User: What is this target, and where on it does the starting nanobody sit?
Target sequence: MSDPSYIIGTWRSVAHDGEMDKFFTERGIPFPIRKILTLMADHGEVIFEIKNNELVETEVGTFKNTVKEGRPLDGTKVPFVAPDGVKGMTYYEFSDGMIKIIEVVTEDDQVIHEFKQEGDKVIRKISNSKSGTFFTITLARK
Starting nanobody sequence: EVQLVESGGGLVQAGGSLRLSCVASGIDVESAIMAWYRQPPGNERDWVATIGGRFAVYADSVKGRFTVSRDNAKNTLYLQMNSLEPEDTATYYCWDWRTNIWGQGTLVTVSS

Advisor: It is a lipocalin/cytosolic fatty-acid binding domain-containing protein from the alga Aureoumbra lagunensis. Proteins of this family typically carry small greasy molecules in a barrel-shaped cavity. The modelled site combines a helical stretch rich in hydrophobic residues (P32, I33, I36, L39, M40) with nearby loops holding P30, K64, P83 and D84. The structures and the binding outcomes discussed here all come from a prediction model, not from experiments. Residues are numbered sequentially along each chain, not by an antibody scheme.

User: The first step makes D28->G, I51->V and F55->I in the binder. What happens?

Advisor: In the reference, binder D28 forms a salt bridge with target K64, I51 only grazes I36, and F55 packs against L39, M40 and H43. The triple mutant is predicted to be a far weaker binder, so the reference stays. G28 touches nothing steadily, V51 still grazes I36, and I55 swaps H43 for I36. Losing the charge pair with K64 may contribute, though the three mutations cannot be separated.

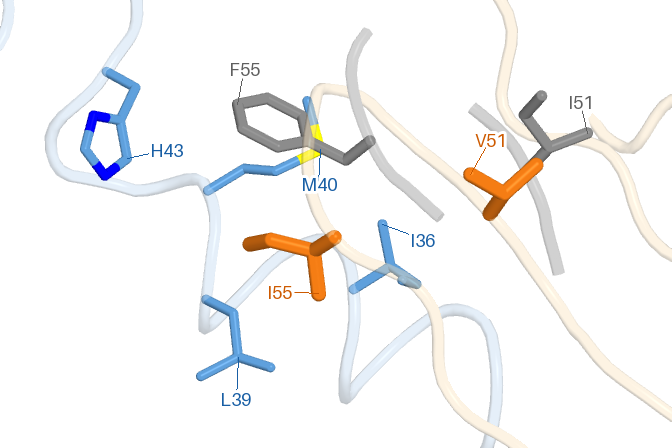
Close-up of F55->I and I51->V, with old side chains gray, new ones orange and target residues I36, L39, M40 and H43 blue. Only one of the repeated predictions is pictured each time, with dashes for its possible hydrogen bonds; a bond that most other predictions lack is treated as absent in the text.

User: Next, from the same reference: E30->I, T50->N and R54->H?

Advisor: E30 lies along target K64, T50 sits against I36, and R54 hydrogen-bonds to the backbone of H43. Predicted affinity is about unchanged, and the mutations are not carried forward. I30 moves to F63, N50 bonds to the backbone of P32, and H54 finds T62. New polar contacts may simply offset the ones lost.

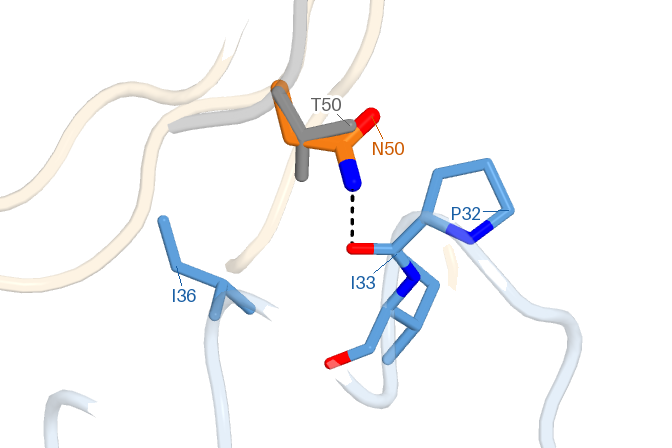
Close-up of T50->N beside target residues P32, I33 and I36.

User: What about R54->T, F55->P and R98->N together?

Advisor: The first two replace the H43 hydrogen bond and the packing on L39, M40 and H43; R98 rests on target P83. This step is predicted to be severely damaging, and the reference stands. The model cannot place the mutant with confidence, so no new contacts can be read. All three replacements are smaller than the originals, which may leave too little to hold the surface.

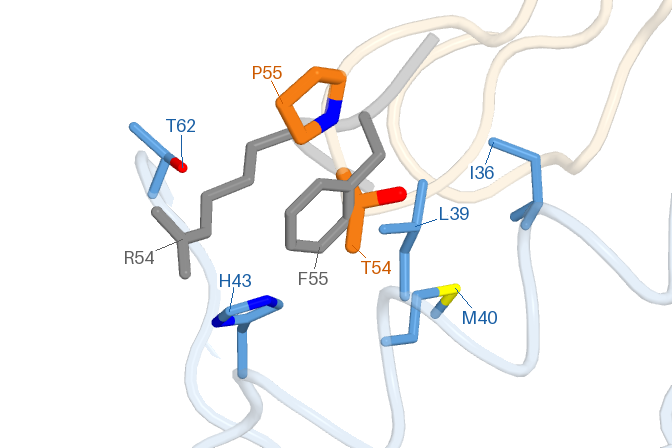
F55->P and R54->T laid onto the earlier design's pose, near target residues I36, L39, M40, H43 and T62.

User: And E30->S, I51->L with F55->Y?

Advisor: These positions start with E30 on K64, I51 grazing I36, and F55 on L39, M40 and H43. The mutant scores level with the reference, which is kept. S30 makes only slight contact with F63 and K64, L51 has no steady partner, and Y55 keeps L39 and M40. R54 also loses its bond to H43. Tyrosine preserves the aromatic ring at 55, which may be why so little changes.

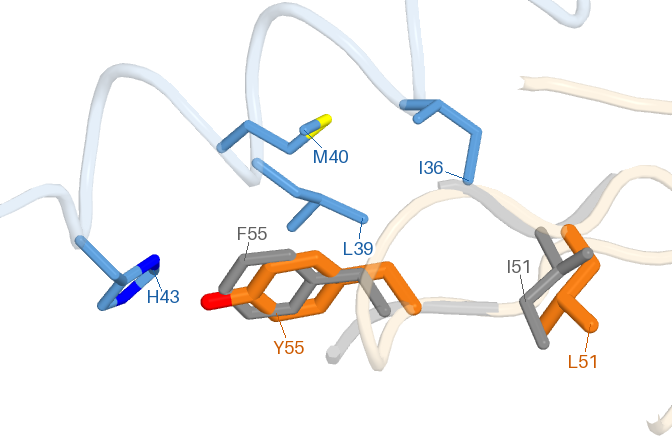
Close-up of F55->Y and I51->L near target residues I36, L39, M40 and H43.

User: The next step is I33->A, I51->N and V57->L. How does it do?

Advisor: Binder I33 packs on target I33 and I36, I51 grazes I36, and V57 covers K35 and I36. The modelled interaction gets weaker, so nothing is carried forward. A33 barely reaches target I33 and N51 holds nothing steadily, while L57 adds L39. The small alanine probably buries less hydrophobic surface than isoleucine did, and the extra leucine contact does not make up for the whole set.

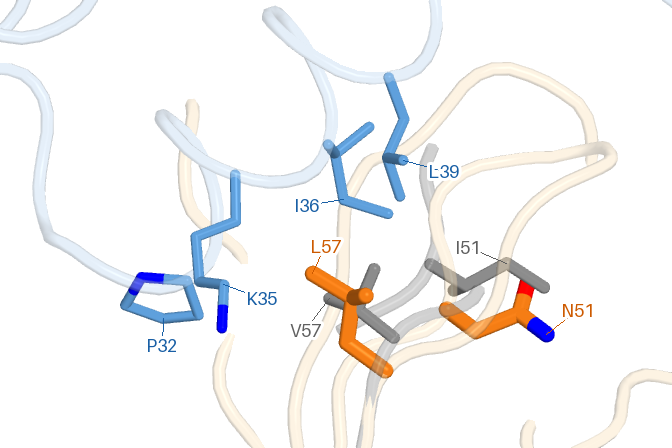
Close-up of V57->L and I51->N near target residues P32, K35, I36 and L39.

User: Would larger aromatics help? This step has I33->F, F55->I and W97->Y.

Advisor: Here I33 touches target I33 and I36, F55 touches L39, M40 and H43, and W97 spans I29, P30, I33, L37, P83 and D84. The combination scores below the reference, which remains. F33 actually gains L37 and M40, I55 trades H43 for I36, and Y97 loses only L37. E30 also leaves K64. These contacts do not clearly explain the drop.

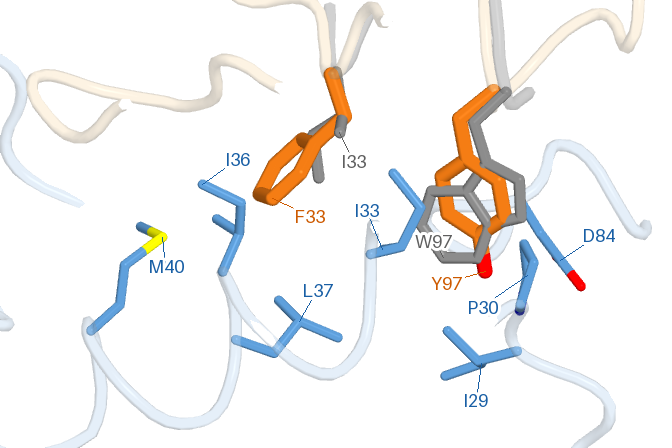
Close-up of W97->Y and I33->F with target residues I29, P30, I33, I36, L37, M40 and D84.

User: Then T50->V, F55->P and V57->T?

Advisor: T50 leans on I36, F55 on L39, M40 and H43, and V57 on K35 and I36. The set is predicted to be damaging, and the reference is unchanged. V50 adds P32 and T57 keeps both partners, but P55 reaches only I36 and L39. Elsewhere, E30 loses K64 and binder I33 loses I36. The smaller proline may cover less of the helix than phenylalanine did.

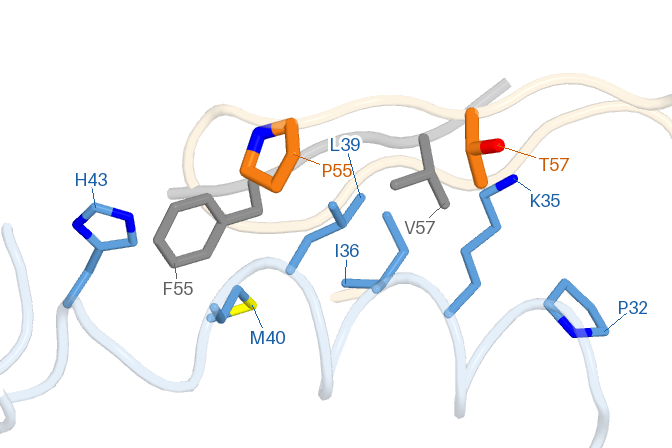
Close-up of F55->P and V57->T with target residues P32, K35, I36, L39, M40 and H43.

User: Now a single mutation: G53->D. Glycine has no side chain, so what was it doing?

Advisor: G53 has no steady contact with the target. The mutation is predicted to be advantageous, and D53 joins the reference. The aspartate hydrogen-bonds to T62, both side chain and backbone, and packs on T62 and M40, while R54 swaps its bond to H43 for one to T62. Because it is tested alone, the predicted gain belongs to this mutation; a polar side chain where there was none is the likely reason.

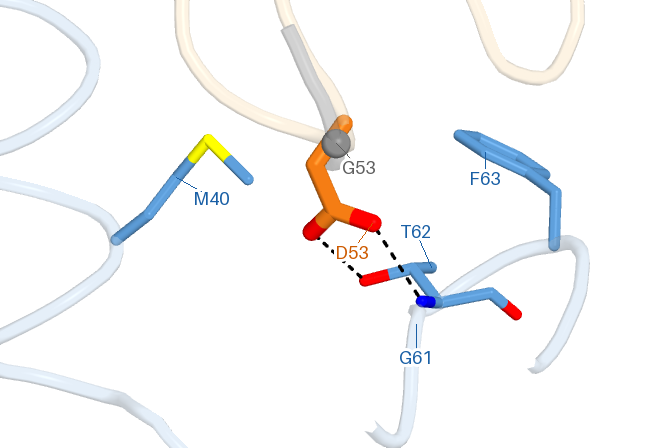
Close-up of G53->D near target residues M40, G61, T62 and F63.

User: Starting from that new reference, T50->W, W97->T and R98->N?

Advisor: T50 sits on I36, W97 covers I29, I33, L37, P83 and D84, and R98 rests on P83. The mutant is expected to be a far weaker binder, so the reference holds. No confident placement comes out of the model, which leaves the contacts unknown. Swapping a broad aromatic for small threonine at 97 is one plausible cause among three.

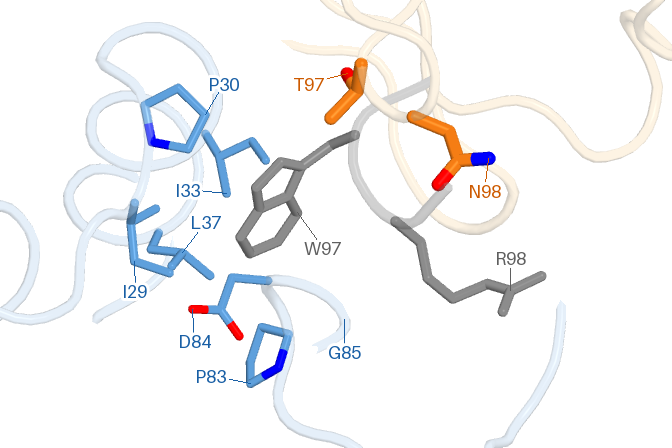
Close-up of W97->T and R98->N near target residues I29, P30, I33, L37, P83, D84 and G85.

User: What does T50->D do, alongside R54->T and V57->I?

Advisor: T50 packs on I36, R54 bonds to and packs on T62, and V57 covers K35 and I36. Predicted affinity falls sharply, and none of the three is kept. Again the model offers no reliable pose. A negative charge at 50, facing hydrophobic I36, may be poorly suited, but the step does not isolate it.

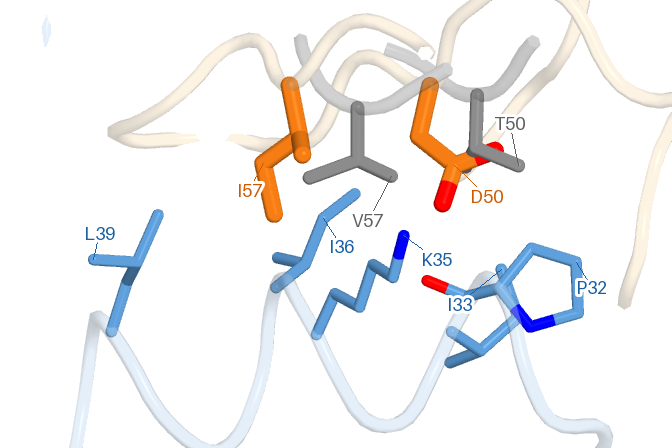
Close-up of V57->I and T50->D near target residues P32, I33, K35, I36 and L39.

User: And G52->Y, R54->N, W97->M?

Advisor: G52 just grazes I36, R54 bonds to T62, and W97 covers I29, I33, L37, P83 and D84. This trio scores far below the reference, which stays. Y52 gains packing on I36 and M40 and a hydrogen bond to E59, but N54 only packs on T62 and M97 keeps just I33 and P83. The shrunken contact area at 97 may outweigh what Y52 adds.

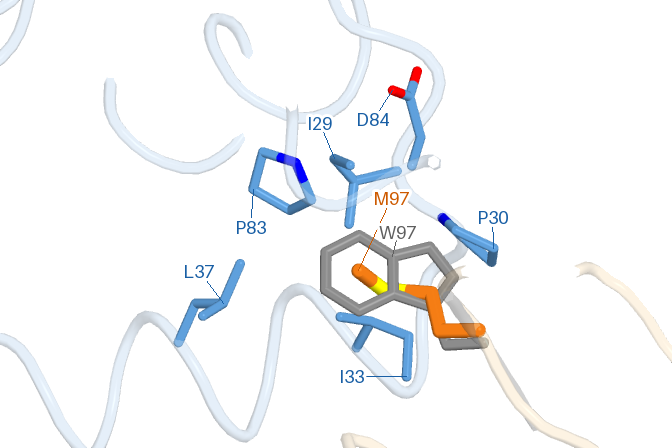
Close-up of W97->M with target residues I29, P30, I33, L37, P83 and D84.

User: Next come I33->Y, R54->G and F55->T. Two large side chains become small here.

Advisor: Binder I33 packs on target I33 and I36, R54 bonds to T62, and F55 covers L39, M40 and H43. The modelled interaction gets stronger, and all three mutations enter the reference. Y33 adds P83 to its partners, G54 pairs through its backbone with T62 and F63, and T55 makes only light contacts. T50 now bonds to the backbone of P32, though D28 loses K64. Tyrosine's larger aromatic side chain may help, but the credit is shared.

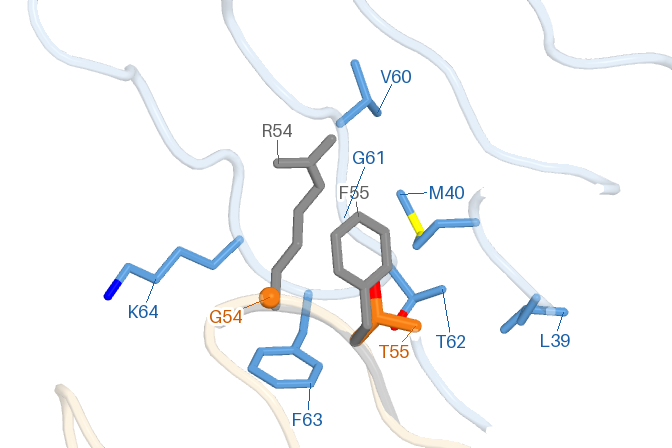
F55->T and R54->G, the old binder laid onto the new pose, near target residues L39, M40, V60, G61, T62, F63 and K64.

User: From there, Y33->V, G52->L and D53->S?

Advisor: In this reference Y33 packs on I33, I36 and P83, G52 grazes I36 and F63, and D53 holds a salt bridge with K64 plus a hydrogen bond to T66. The mutant is predicted to be far weaker, so the reference is retained. V33 keeps only target I33, L52 gains I36 and M40, and S53 barely meets E59 and T66. Serine carries no charge to pair with K64, a likely part of the loss.

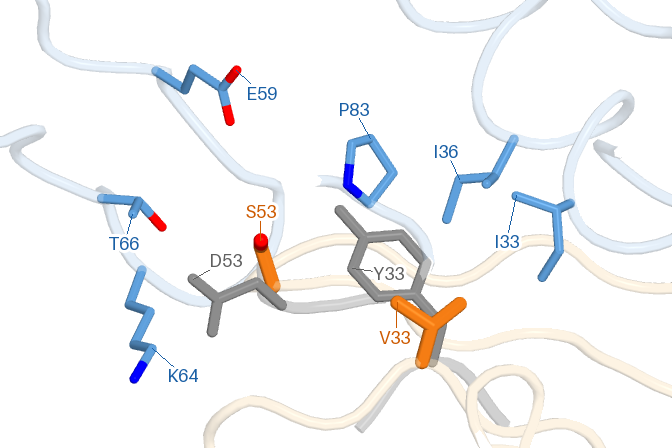
Close-up of D53->S and Y33->V near target residues I33, I36, E59, K64, T66 and P83.

User: What about D28->T, S31->N and W97->Y?

Advisor: Neither D28 nor S31 has a steady contact now; W97 packs on I29, P30, I33, P83 and D84. The triple mutant scores above the reference and replaces it. T28 still touches nothing, N31 hydrogen-bonds to K64, and Y97 keeps all its partners but I29. The backbone of A56 now bonds to T62, while R98 loses bonds to the backbone of A82 and P83. N31's new polar contact may help, but no single mutation is isolated.

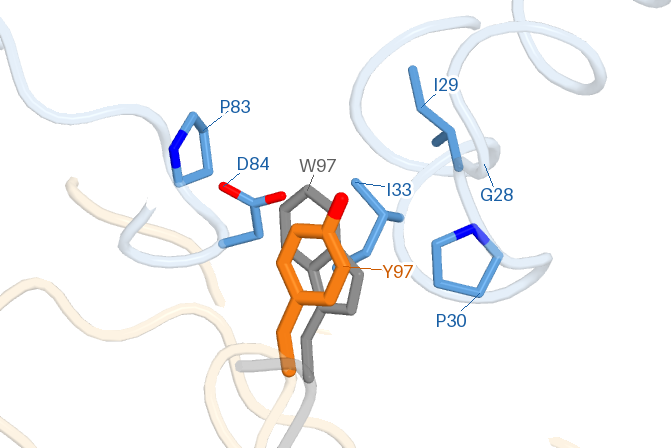
Close-up of W97->Y with target residues G28, I29, P30, I33, P83 and D84.

User: And Y33->W, T55->F with A56->P?

Advisor: Y33 packs on I33, I36 and P83, T55 on T62, and A56 on F63, with a backbone hydrogen bond to T62. Predicted affinity drops steeply, and the reference stays. W33 adds L37 and F55 adds L39 and M40, yet P56 keeps only F63 and G54 loses its backbone bond to K64. Proline's backbone has less capacity for hydrogen bonding, which may matter here.

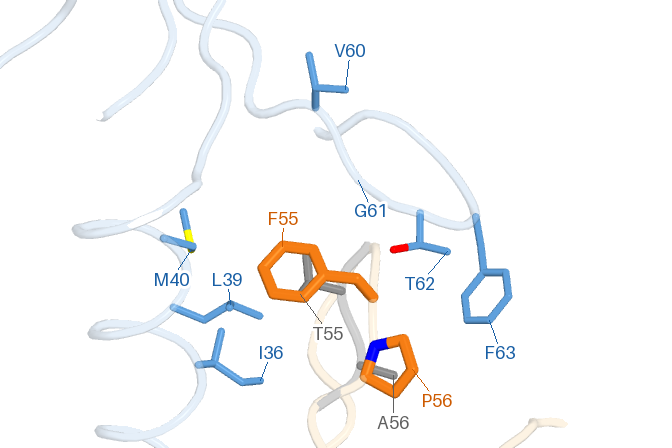
Close-up of T55->F and A56->P near target residues I36, L39, M40, V60, G61, T62 and F63.

User: So which design is best overall?

Advisor: The best is the reference carrying D28->T, S31->N, I33->Y, G53->D, R54->G, F55->T and W97->Y. It is predicted to bind far more strongly than the start, with a confident modelled interface.
Final nanobody sequence: EVQLVESGGGLVQAGGSLRLSCVASGITVENAYMAWYRQPPGNERDWVATIGDGTAVYADSVKGRFTVSRDNAKNTLYLQMNSLEPEDTATYYCWDYRTNIWGQGTLVTVSS

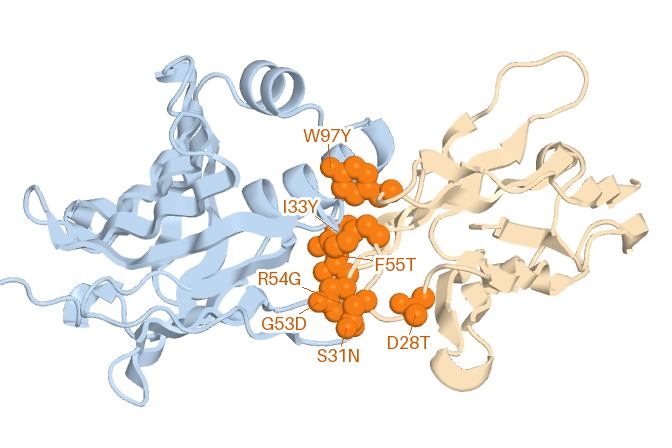
The whole final complex, target pale blue and binder pale orange, with side chains that differ from the start as orange spheres.

User: What does this target want from a binder?

Advisor: The predictions favor three things.

First, aromatic cover for the hydrophobic patch. Y33, W95 and Y97 pack around P30, I33 and P83, while W47 sits on F31, P32 and K35. At 33, tyrosine appears in a winning set; alanine, valine, phenylalanine and tryptophan all appear in losing ones. At 97, tyrosine appears in both a losing and a winning set, while threonine and methionine appear only in heavy losses.

Second, a polar, acidic side chain at 53. Aspartate there has the clearest support, having been tested alone, and in the final model it pairs with K64. N31 also bonds to K64, but its own contribution is unproven.

Third, a compact loop beside T62 and F63. G54, T55 and A56 fit there, with G54 and A56 using their backbones. Bulk at 55 is not always harmful, since tyrosine was tolerated in an earlier combination.

Be wary of charge or bulk at 50, where aspartate and tryptophan both came with large predicted losses; threonine bonds to P32's backbone and packs on I36. Changing V57, G52 or R98 accompanied a predicted loss every time, always with other mutations, so keeping them is the cautious choice, not a proven rule.